# Side-chain preferences in a minibinder against a bacterial hydrolase-like protein

The target was a bacterial KANL3/Tex30 alpha/beta hydrolase-like domain-containing protein, represented by the sequence: MTDSFEVEGRPVSWVRDGALRGRPMVVLAHGAGAPYTHPFMVGAAEGLAARGCCVVRFHFPYMEAAQREGKKKGPDPQRRLLATWRAMLDRAVAMRGRGPLVIGGKSMGGRMASMLLAAGDAPEAVGAVYLGYPLHPPGKPEKLRADHLADVPVPQLFVQGAKDKLCDPARLRPVLRKLKDVEHLELEGADHSLARSRKTPMAEADVWLDAVADFVRRVSA

The starting design was a 67-residue minibinder: SDKAILASLGVTPQQQQDLIDAIENATGYDEAFASASSNITDPDKFTLLLEFAIYMQESADARRRAR

Co-folded model of the target and the binder:
Amino acid sequence: MTDSFEVEGRPVSWVRDGALRGRPMVVLAHGAGAPYTHPFMVGAAEGLAARGCCVVRFHFPYMEAAQREGKKKGPDPQRRLLATWRAMLDRAVAMRGRGPLVIGGKSMGGRMASMLLAAGDAPEAVGAVYLGYPLHPPGKPEKLRADHLADVPVPQLFVQGAKDKLCDPARLRPVLRKLKDVEHLELEGADHSLARSRKTPMAEADVWLDAVADFVRRVSA
Amino acid sequence: SDKAILASLGVTPQQQQDLIDAIENATGYDEAFASASSNITDPDKFTLLLEFAIYMQESADARRRAR
């Protein structure tokens, strides 16, 4: 297993995959509906570890509580999500020492990382990776969550499903054109889960795992 | 509308109003969310409910700061 700590008196836990020495560290936050034990999160961590990364996954407090209690929980308020991200980063920095650090996550988790970066609250990070960036809420495609992205001071990689209900490609492309240091991998036929089929959620994962690992190596050099 | 989106996820009219009120008043959120999610067995719809609840909370916070 792993270790735990508290944010605002609420327990959270984390797990590390891959050897630490001589590897870039990647810290990945989960999306709104899935714990870090979800097959997507496990597959991402194991896949990047196999490709030479040290990967850290952690829970936000609401998800930790949901898992411990066996109940559905609503998301933490944004301030607590960001505070948890910062607290996890402090621990990741302590573990890695002076080594390179990339942050990101699935959906909400990646968006919170982008907000931390844009606010100047993750100066240790050398890159950002978004696995299904949730550009807009469900059913409100005009409500873009993008104004801060130009303030992110590191290279950003967007891995997006072309059929993602939370990220209309026609709305994403103008946003990306305004960013100075951005990479974009669009997965044809894939939805918000980065898969074409719910039956095989990791069937095409080698494509984006290769791209993410390559990005991490490049921004860590 | 927010209610139309919540309805599409399987949230009943009473649950919709209770969740909206809890978020606007910043009180009773845990109970209102537990109720709204109680009818949802599809994990994709549950994830969409969570994402929409995040949006609703962010919108309410923005309105409070603007007052």

The site consisted mostly of loops, in which the target's Ala32, Gly74, Pro75, Pro137 and Pro138 offered packing surface among the basic residues Lys72, Lys140, Arg145 and Arg198. Met108 and Arg111 contributed from a helical segment. The binder met this surface chiefly through helix 4, supported by helices 1 and 3.

All structures and outcomes described here were computed rather than measured. Each variant was compared with its template, the best design up to that point.

## 1. S37A

S37A improved predicted binding. Binder position 37, in helix 3, formed a backbone hydrogen bond to the target's Lys72 with either side chain, so the contacts did not explain the gain. Alanine's greater helix propensity may have helped. The variant became the template.

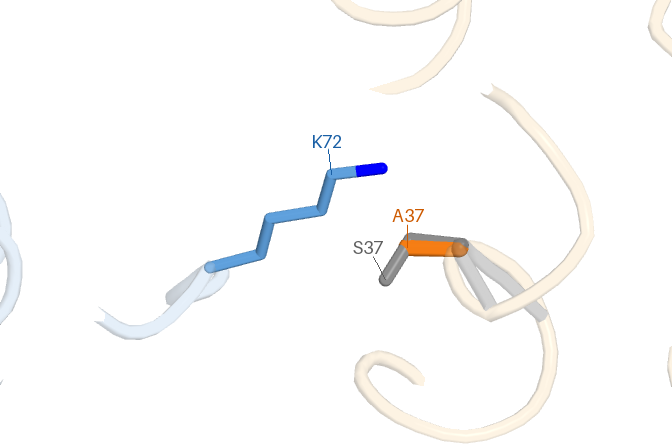
S37A beside target Lys72, with the old side chain in gray, the new in orange and the target in blue. Here and below, any dashes link polar atoms that lie close in one sampled model; the description keeps to bonds found in a majority of the models.

## 2. Y29F and A37S

The variant combining Y29F and A37S was predicted to bind about as tightly as the template. In helix 3, Phe29 kept the tyrosine's contact with target Gly74 and added Pro75, whereas Ser37 only grazed Lys72. Better packing may have offset the return to serine. Neither mutation was retained.

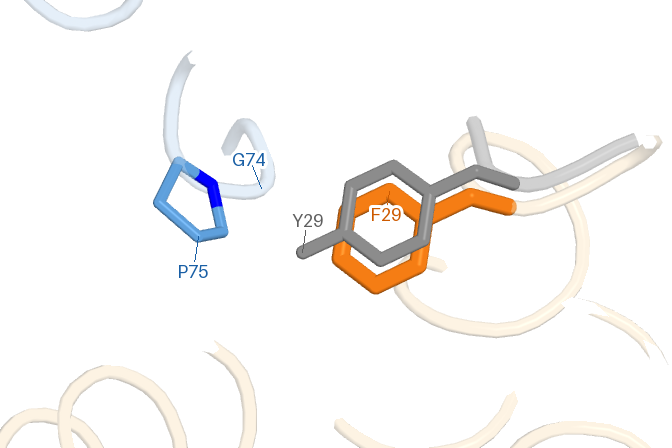
Y29F with target Gly74 and Pro75.

## 3. A37W and E51Y

In the modelled complex, the variant carrying A37W and E51Y bound about as favorably as the template. Trp37 kept the backbone hydrogen bond and lay against target Lys72 and Lys73. In helix 4, Tyr51 gave up the glutamate's hydrogen bond to target Ser107 and packed against Met108, Pro134, Arg145 and Leu166. The binder also shifted, losing helix 1 contacts with target Lys140 while its Asp42 gained a salt bridge to Arg198. The tie may thus have reflected an exchange of interactions, and the template was kept.

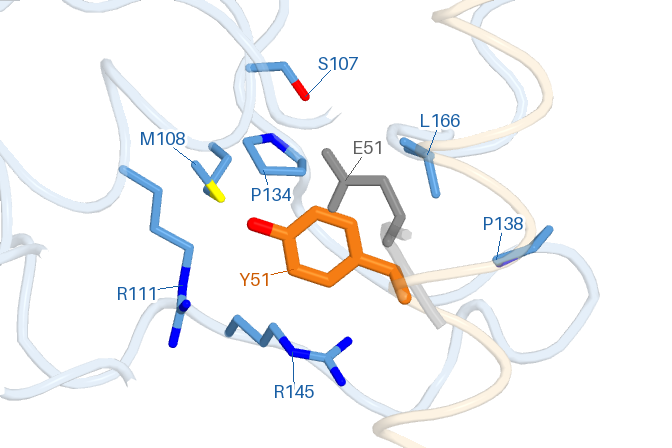
E51Y among target Ser107, Met108, Pro134, Arg145 and Leu166.

## 4. D2S and F33Y

With D2S and F33Y, predicted affinity was lowered relative to the template. Ser2, in helix 1, lost the aspartate's salt bridge to target Lys140, while Tyr33, in helix 3, rested on Lys73 and Gly74 as phenylalanine had. The binder's Leu50 and Glu51 also lost some packing, although its Asp42 gained a salt bridge to Arg198. The missing charge at position 2 was a plausible cause, but neither mutation was tested alone. Both were discarded.

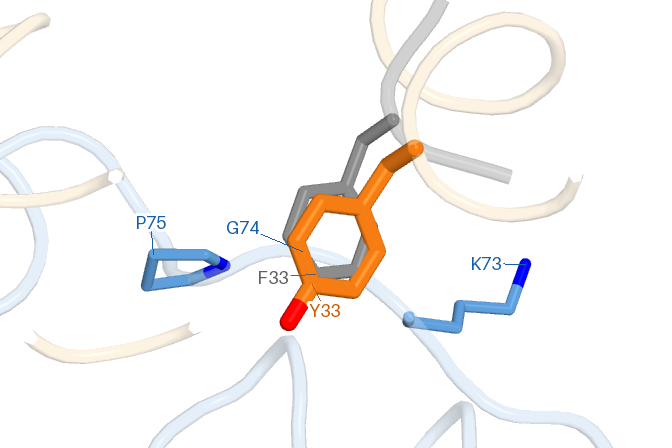
F33Y against target Lys73, Gly74 and Pro75.

## 5. A26E and I54L

Taken together, A26E and I54L appeared to favor binding in the model. Loop position 26 made no lasting target contact before or after. In helix 4, Leu54 preserved the isoleucine's packing against target Pro75 and Met108 and also reached Leu81. Leucine branches farther from the backbone and suits helices better, so it may have filled this nonpolar patch more comfortably. However, Glu26 could also have helped through long-range attraction to the basic site. Both mutations were carried forward.

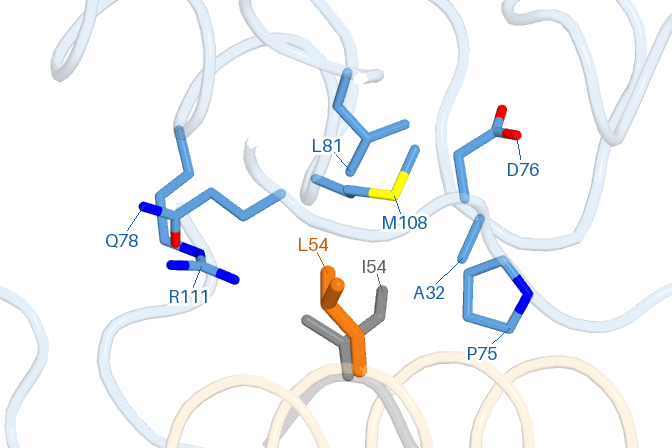
I54L near target Pro75, Leu81 and Met108.

## 6. L50A and Q57M

When L50A with Q57M was set against the template, the predicted advantage went to the variant. Both positions lay in helix 4. The smaller Ala50 lost target Gly74 but retained Ala32 and Pro75, and Met57 packed against Pro75 and Pro77, which glutamine had only brushed. The binder's Tyr29 and Glu51 gained hydrogen bonds to the target backbone at Pro75 and Met108, respectively. Methionine probably suited the proline rings better than an amide, and alanine may have let neighboring residues settle. The pair entered the template without their effects being separated.

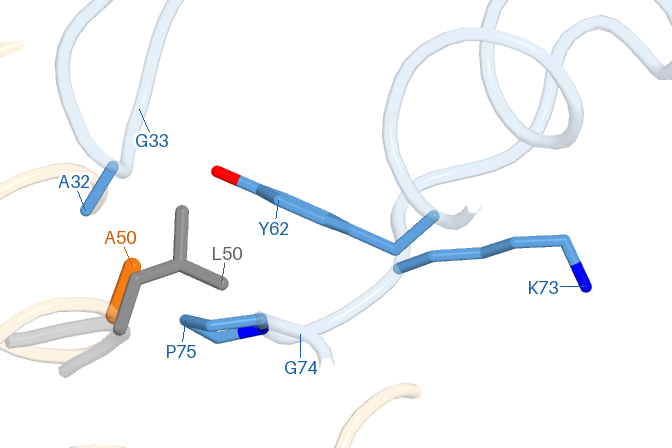
L50A beside target Ala32, Gly74 and Pro75.

## 7. D30P and E58I

D30P with E58I had no appreciable effect on predicted binding. Position 30, in helix 3, lost only a marginal contact with target Lys73. In helix 4, Ile58 still packed against target Gln78 but could not form the glutamate's salt bridge to Arg111. That bridge therefore seemed dispensable, at least in this combination. The template was unchanged.

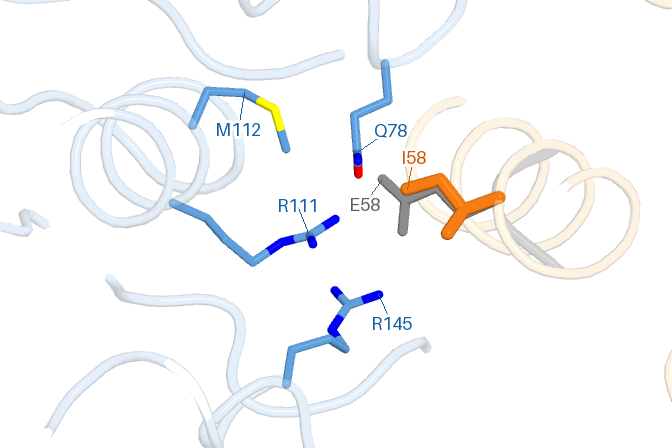
E58I with target Gln78, Arg111 and Met112.

## 8. Y55L and E58H

The variant bearing Y55L and E58H was predicted to bind far less tightly than the template. Leu55, in helix 4, kept the tyrosine's contact with target Pro137 but lost Lys140. His58 made no salt bridge to Arg111 and scarcely reached Gln78, and the binder's Glu51 and Leu54 lost packing against Pro138 and Pro75, respectively. Since losing the bridge had been tolerated with isoleucine, wider loosening along helix 4 was the likelier explanation. The pair was rejected.

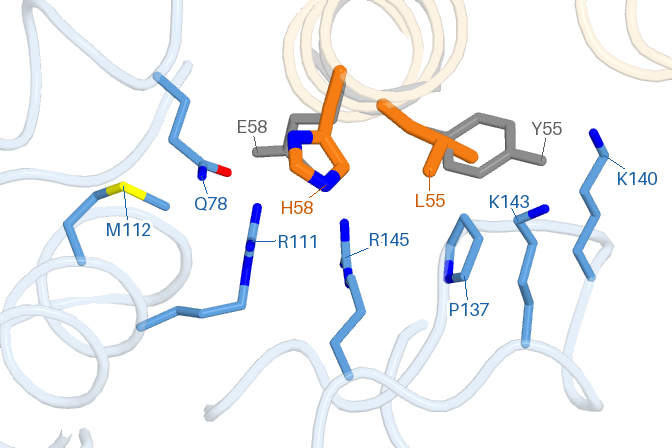
Y55L and E58H among target Gln78, Arg111, Pro137 and Lys140.

## 9. F52W and E58P

In the computed complex, the variant with F52W and E58P bound far less favorably than the template. Phe52 had packed against target Pro138 and Lys140, whereas the bulkier tryptophan only skimmed Pro138. Pro58 held neither Gln78 nor Arg111 of the target. Proline lacks the backbone amide hydrogen needed within a helix and may have distorted helix 4, although a poor fit of Trp52 could also have contributed. Neither mutation was kept.

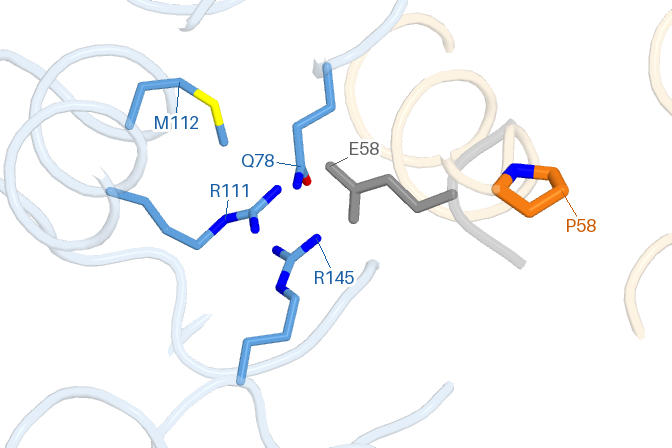
E58P with target Gln78, Arg111 and Met112.

## 10. Y55D

With Y55D, predicted affinity was neither clearly raised nor lowered. Asp55 stayed against target Pro137 and replaced the tyrosine's packing on Lys140 with salt bridges to Lys140 and Lys143. The binder's Ser59 also gained a hydrogen bond to Lys143. These polar interactions may have just repaid the lost ring and the cost of desolvating a charge. The template retained Tyr55.

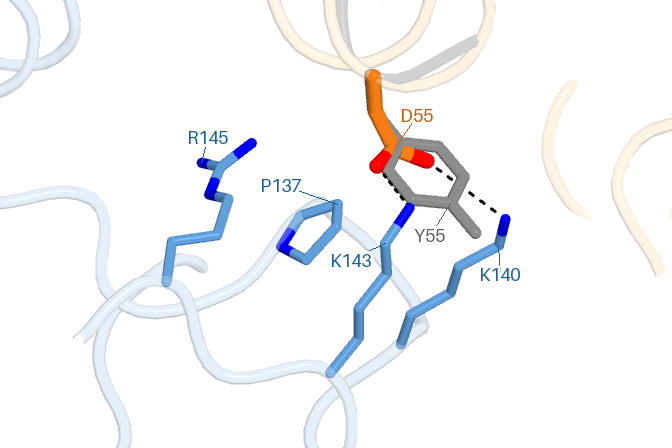
Y55D beside target Pro137, Lys140 and Lys143.

## 11. A34K and L48R

As a pair, A34K and L48R appeared neutral for modelled binding. In helix 3, Ala34 had hardly touched target Lys72, and its replacement lay near Lys71. In helix 4, Arg48 kept the leucine's contact with target Pro138, lost Leu166 and approached Lys165. Both mutations brought positive charges together, perhaps tolerably because long, flexible side chains can turn toward solvent. They were not adopted.

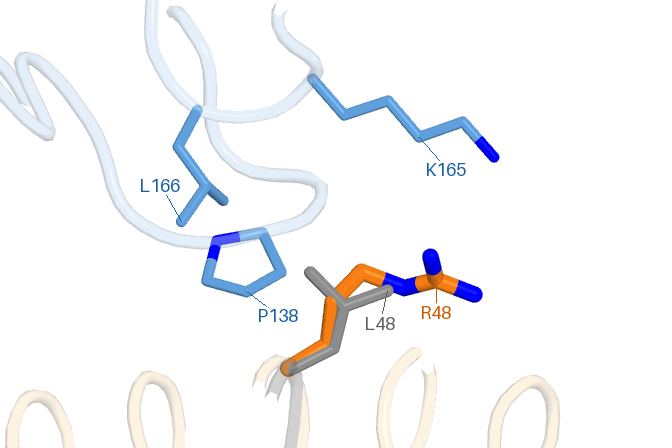
L48R near target Pro138, Lys165 and Leu166.

## 12. Y55F

Y55F tied with the template in predicted binding. Phe55 preserved the packing against target Pro137 and Lys140 and added Lys143, suggesting that the tyrosine hydroxyl contributed little. The template stayed as it was.

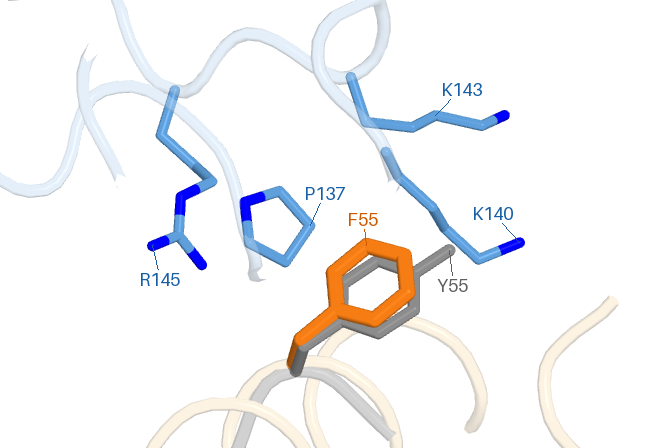
Y55F with target Pro137, Lys140 and Lys143.

## 13. F52A and Y55D

F52A with Y55D left predicted binding essentially unchanged. Ala52 lost the ring's packing against target Lys140 and made only glancing contact with Pro138, while Asp55 again paired with Lys140 and Lys143. Because Y55D alone had also been neutral, the binder's Phe52 seemed dispensable, at least alongside Asp55. Neither mutation was carried forward.

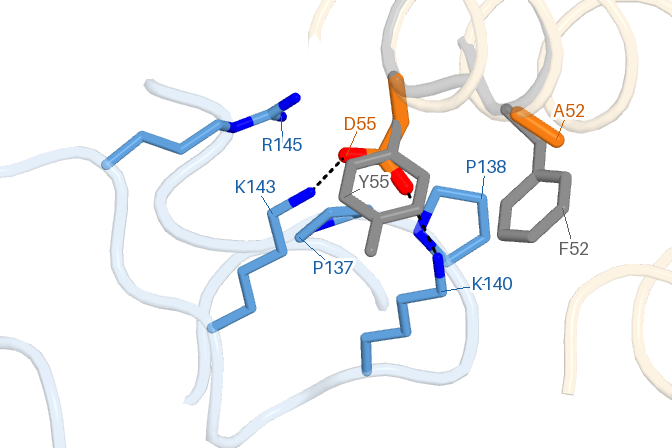
F52A and Y55D among target Pro137, Pro138, Lys140 and Lys143.

## 14. L48W and A50S

The variant containing L48W and A50S was expected to bind about as tightly as the template. Trp48 extended the leucine's contacts with target Pro138 and Leu166 to Lys165 and His192, and Ser50 sat against Ala32 and Pro75 as alanine had. Either the added surface was worth little, or it was offset by placing a hydroxyl against nonpolar residues. The template was retained.

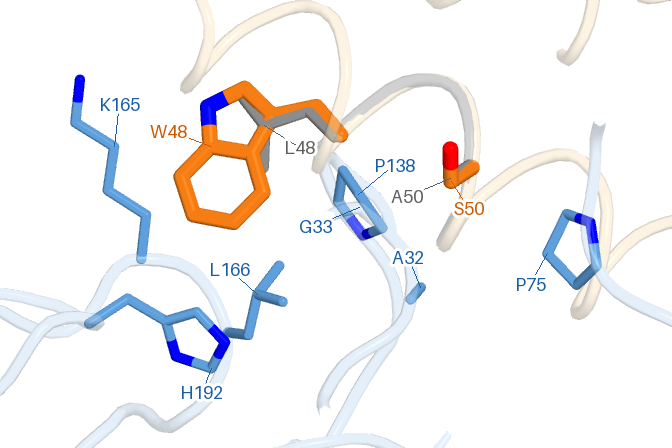
L48W and A50S with target Ala32, Pro75, Pro138, Lys165, Leu166 and His192.

## 15. F33L and Y55E

In the model, the variant with F33L and Y55E bound less favorably than the template. Leu33 still lay against target Lys73 and Gly74. Glu55 kept Pro137 and lost Lys140, but formed salt bridges to target Lys143 and Arg145. These contacts did not clearly explain the decline. Leucine may have covered the target loop less well than a flat ring, or glutamate may have placed its charge less suitably than aspartate. Both mutations were set aside.

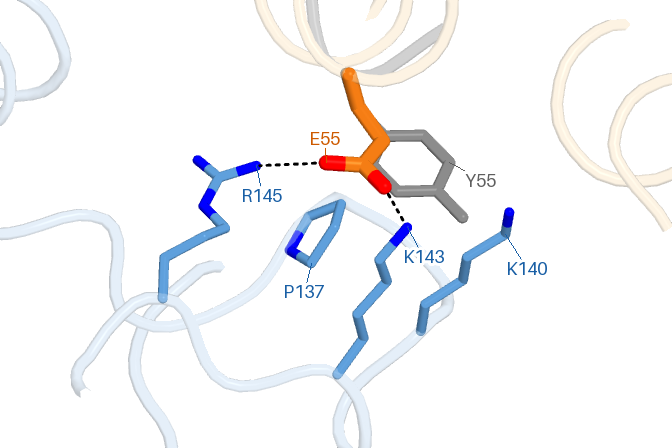
Y55E beside target Pro137, Lys140, Lys143 and Arg145.

## The preferred design and its interface

Variant 6 was the best design overall, carrying A26E, S37A, L50A, I54L and Q57M. Its predicted binding was far better than that of the starting design, and its interface was modelled with confidence. Its sequence was: SDKAILASLGVTPQQQQDLIDAIENETGYDEAFASAASNITDPDKFTLLAEFALYMMESADARRRAR

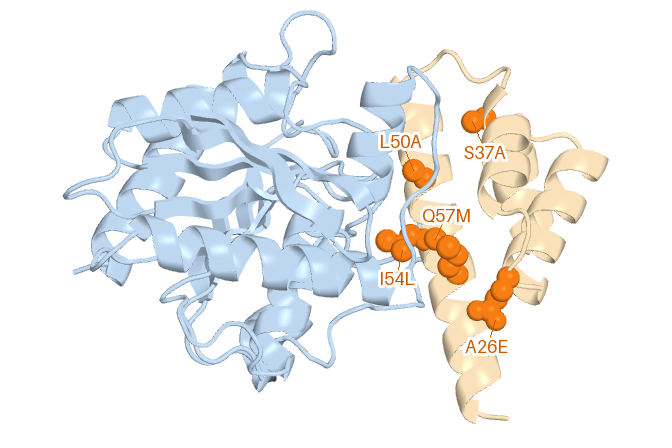
The final complex, with the target in pale blue, the binder in pale orange and side chains that differ from the start as orange spheres.

The predictions favored an interface carried by helix 4, with nonpolar side chains fitted around target Pro75: a small residue at binder position 50, leucine at 54 reaching Leu81 and Met108, and methionine at 57 reaching Pro77. All three arrived in paired mutations, so their individual shares remained uncertain. In helix 3, the preferred design had alanine at 37 and aromatic rings at 29 and 33. Its acidic residues matched the target's charge, with Asp2 meeting Lys140, Asp42 and Asp44 meeting Arg198, Glu51 meeting Arg145 and Glu58 meeting Arg111.

Binder position 55 accepted tyrosine, phenylalanine or aspartate, and position 48 tolerated varied large side chains, but extra contacts there brought no predicted gain. On the evidence of paired mutations, the predictions argued against proline or histidine at 58, tryptophan at 52, leucine or glutamate at 55, and replacement of Asp2 or Phe33. Overall, they favored an intact, closely packed helix 4 over the accumulation of salt bridges.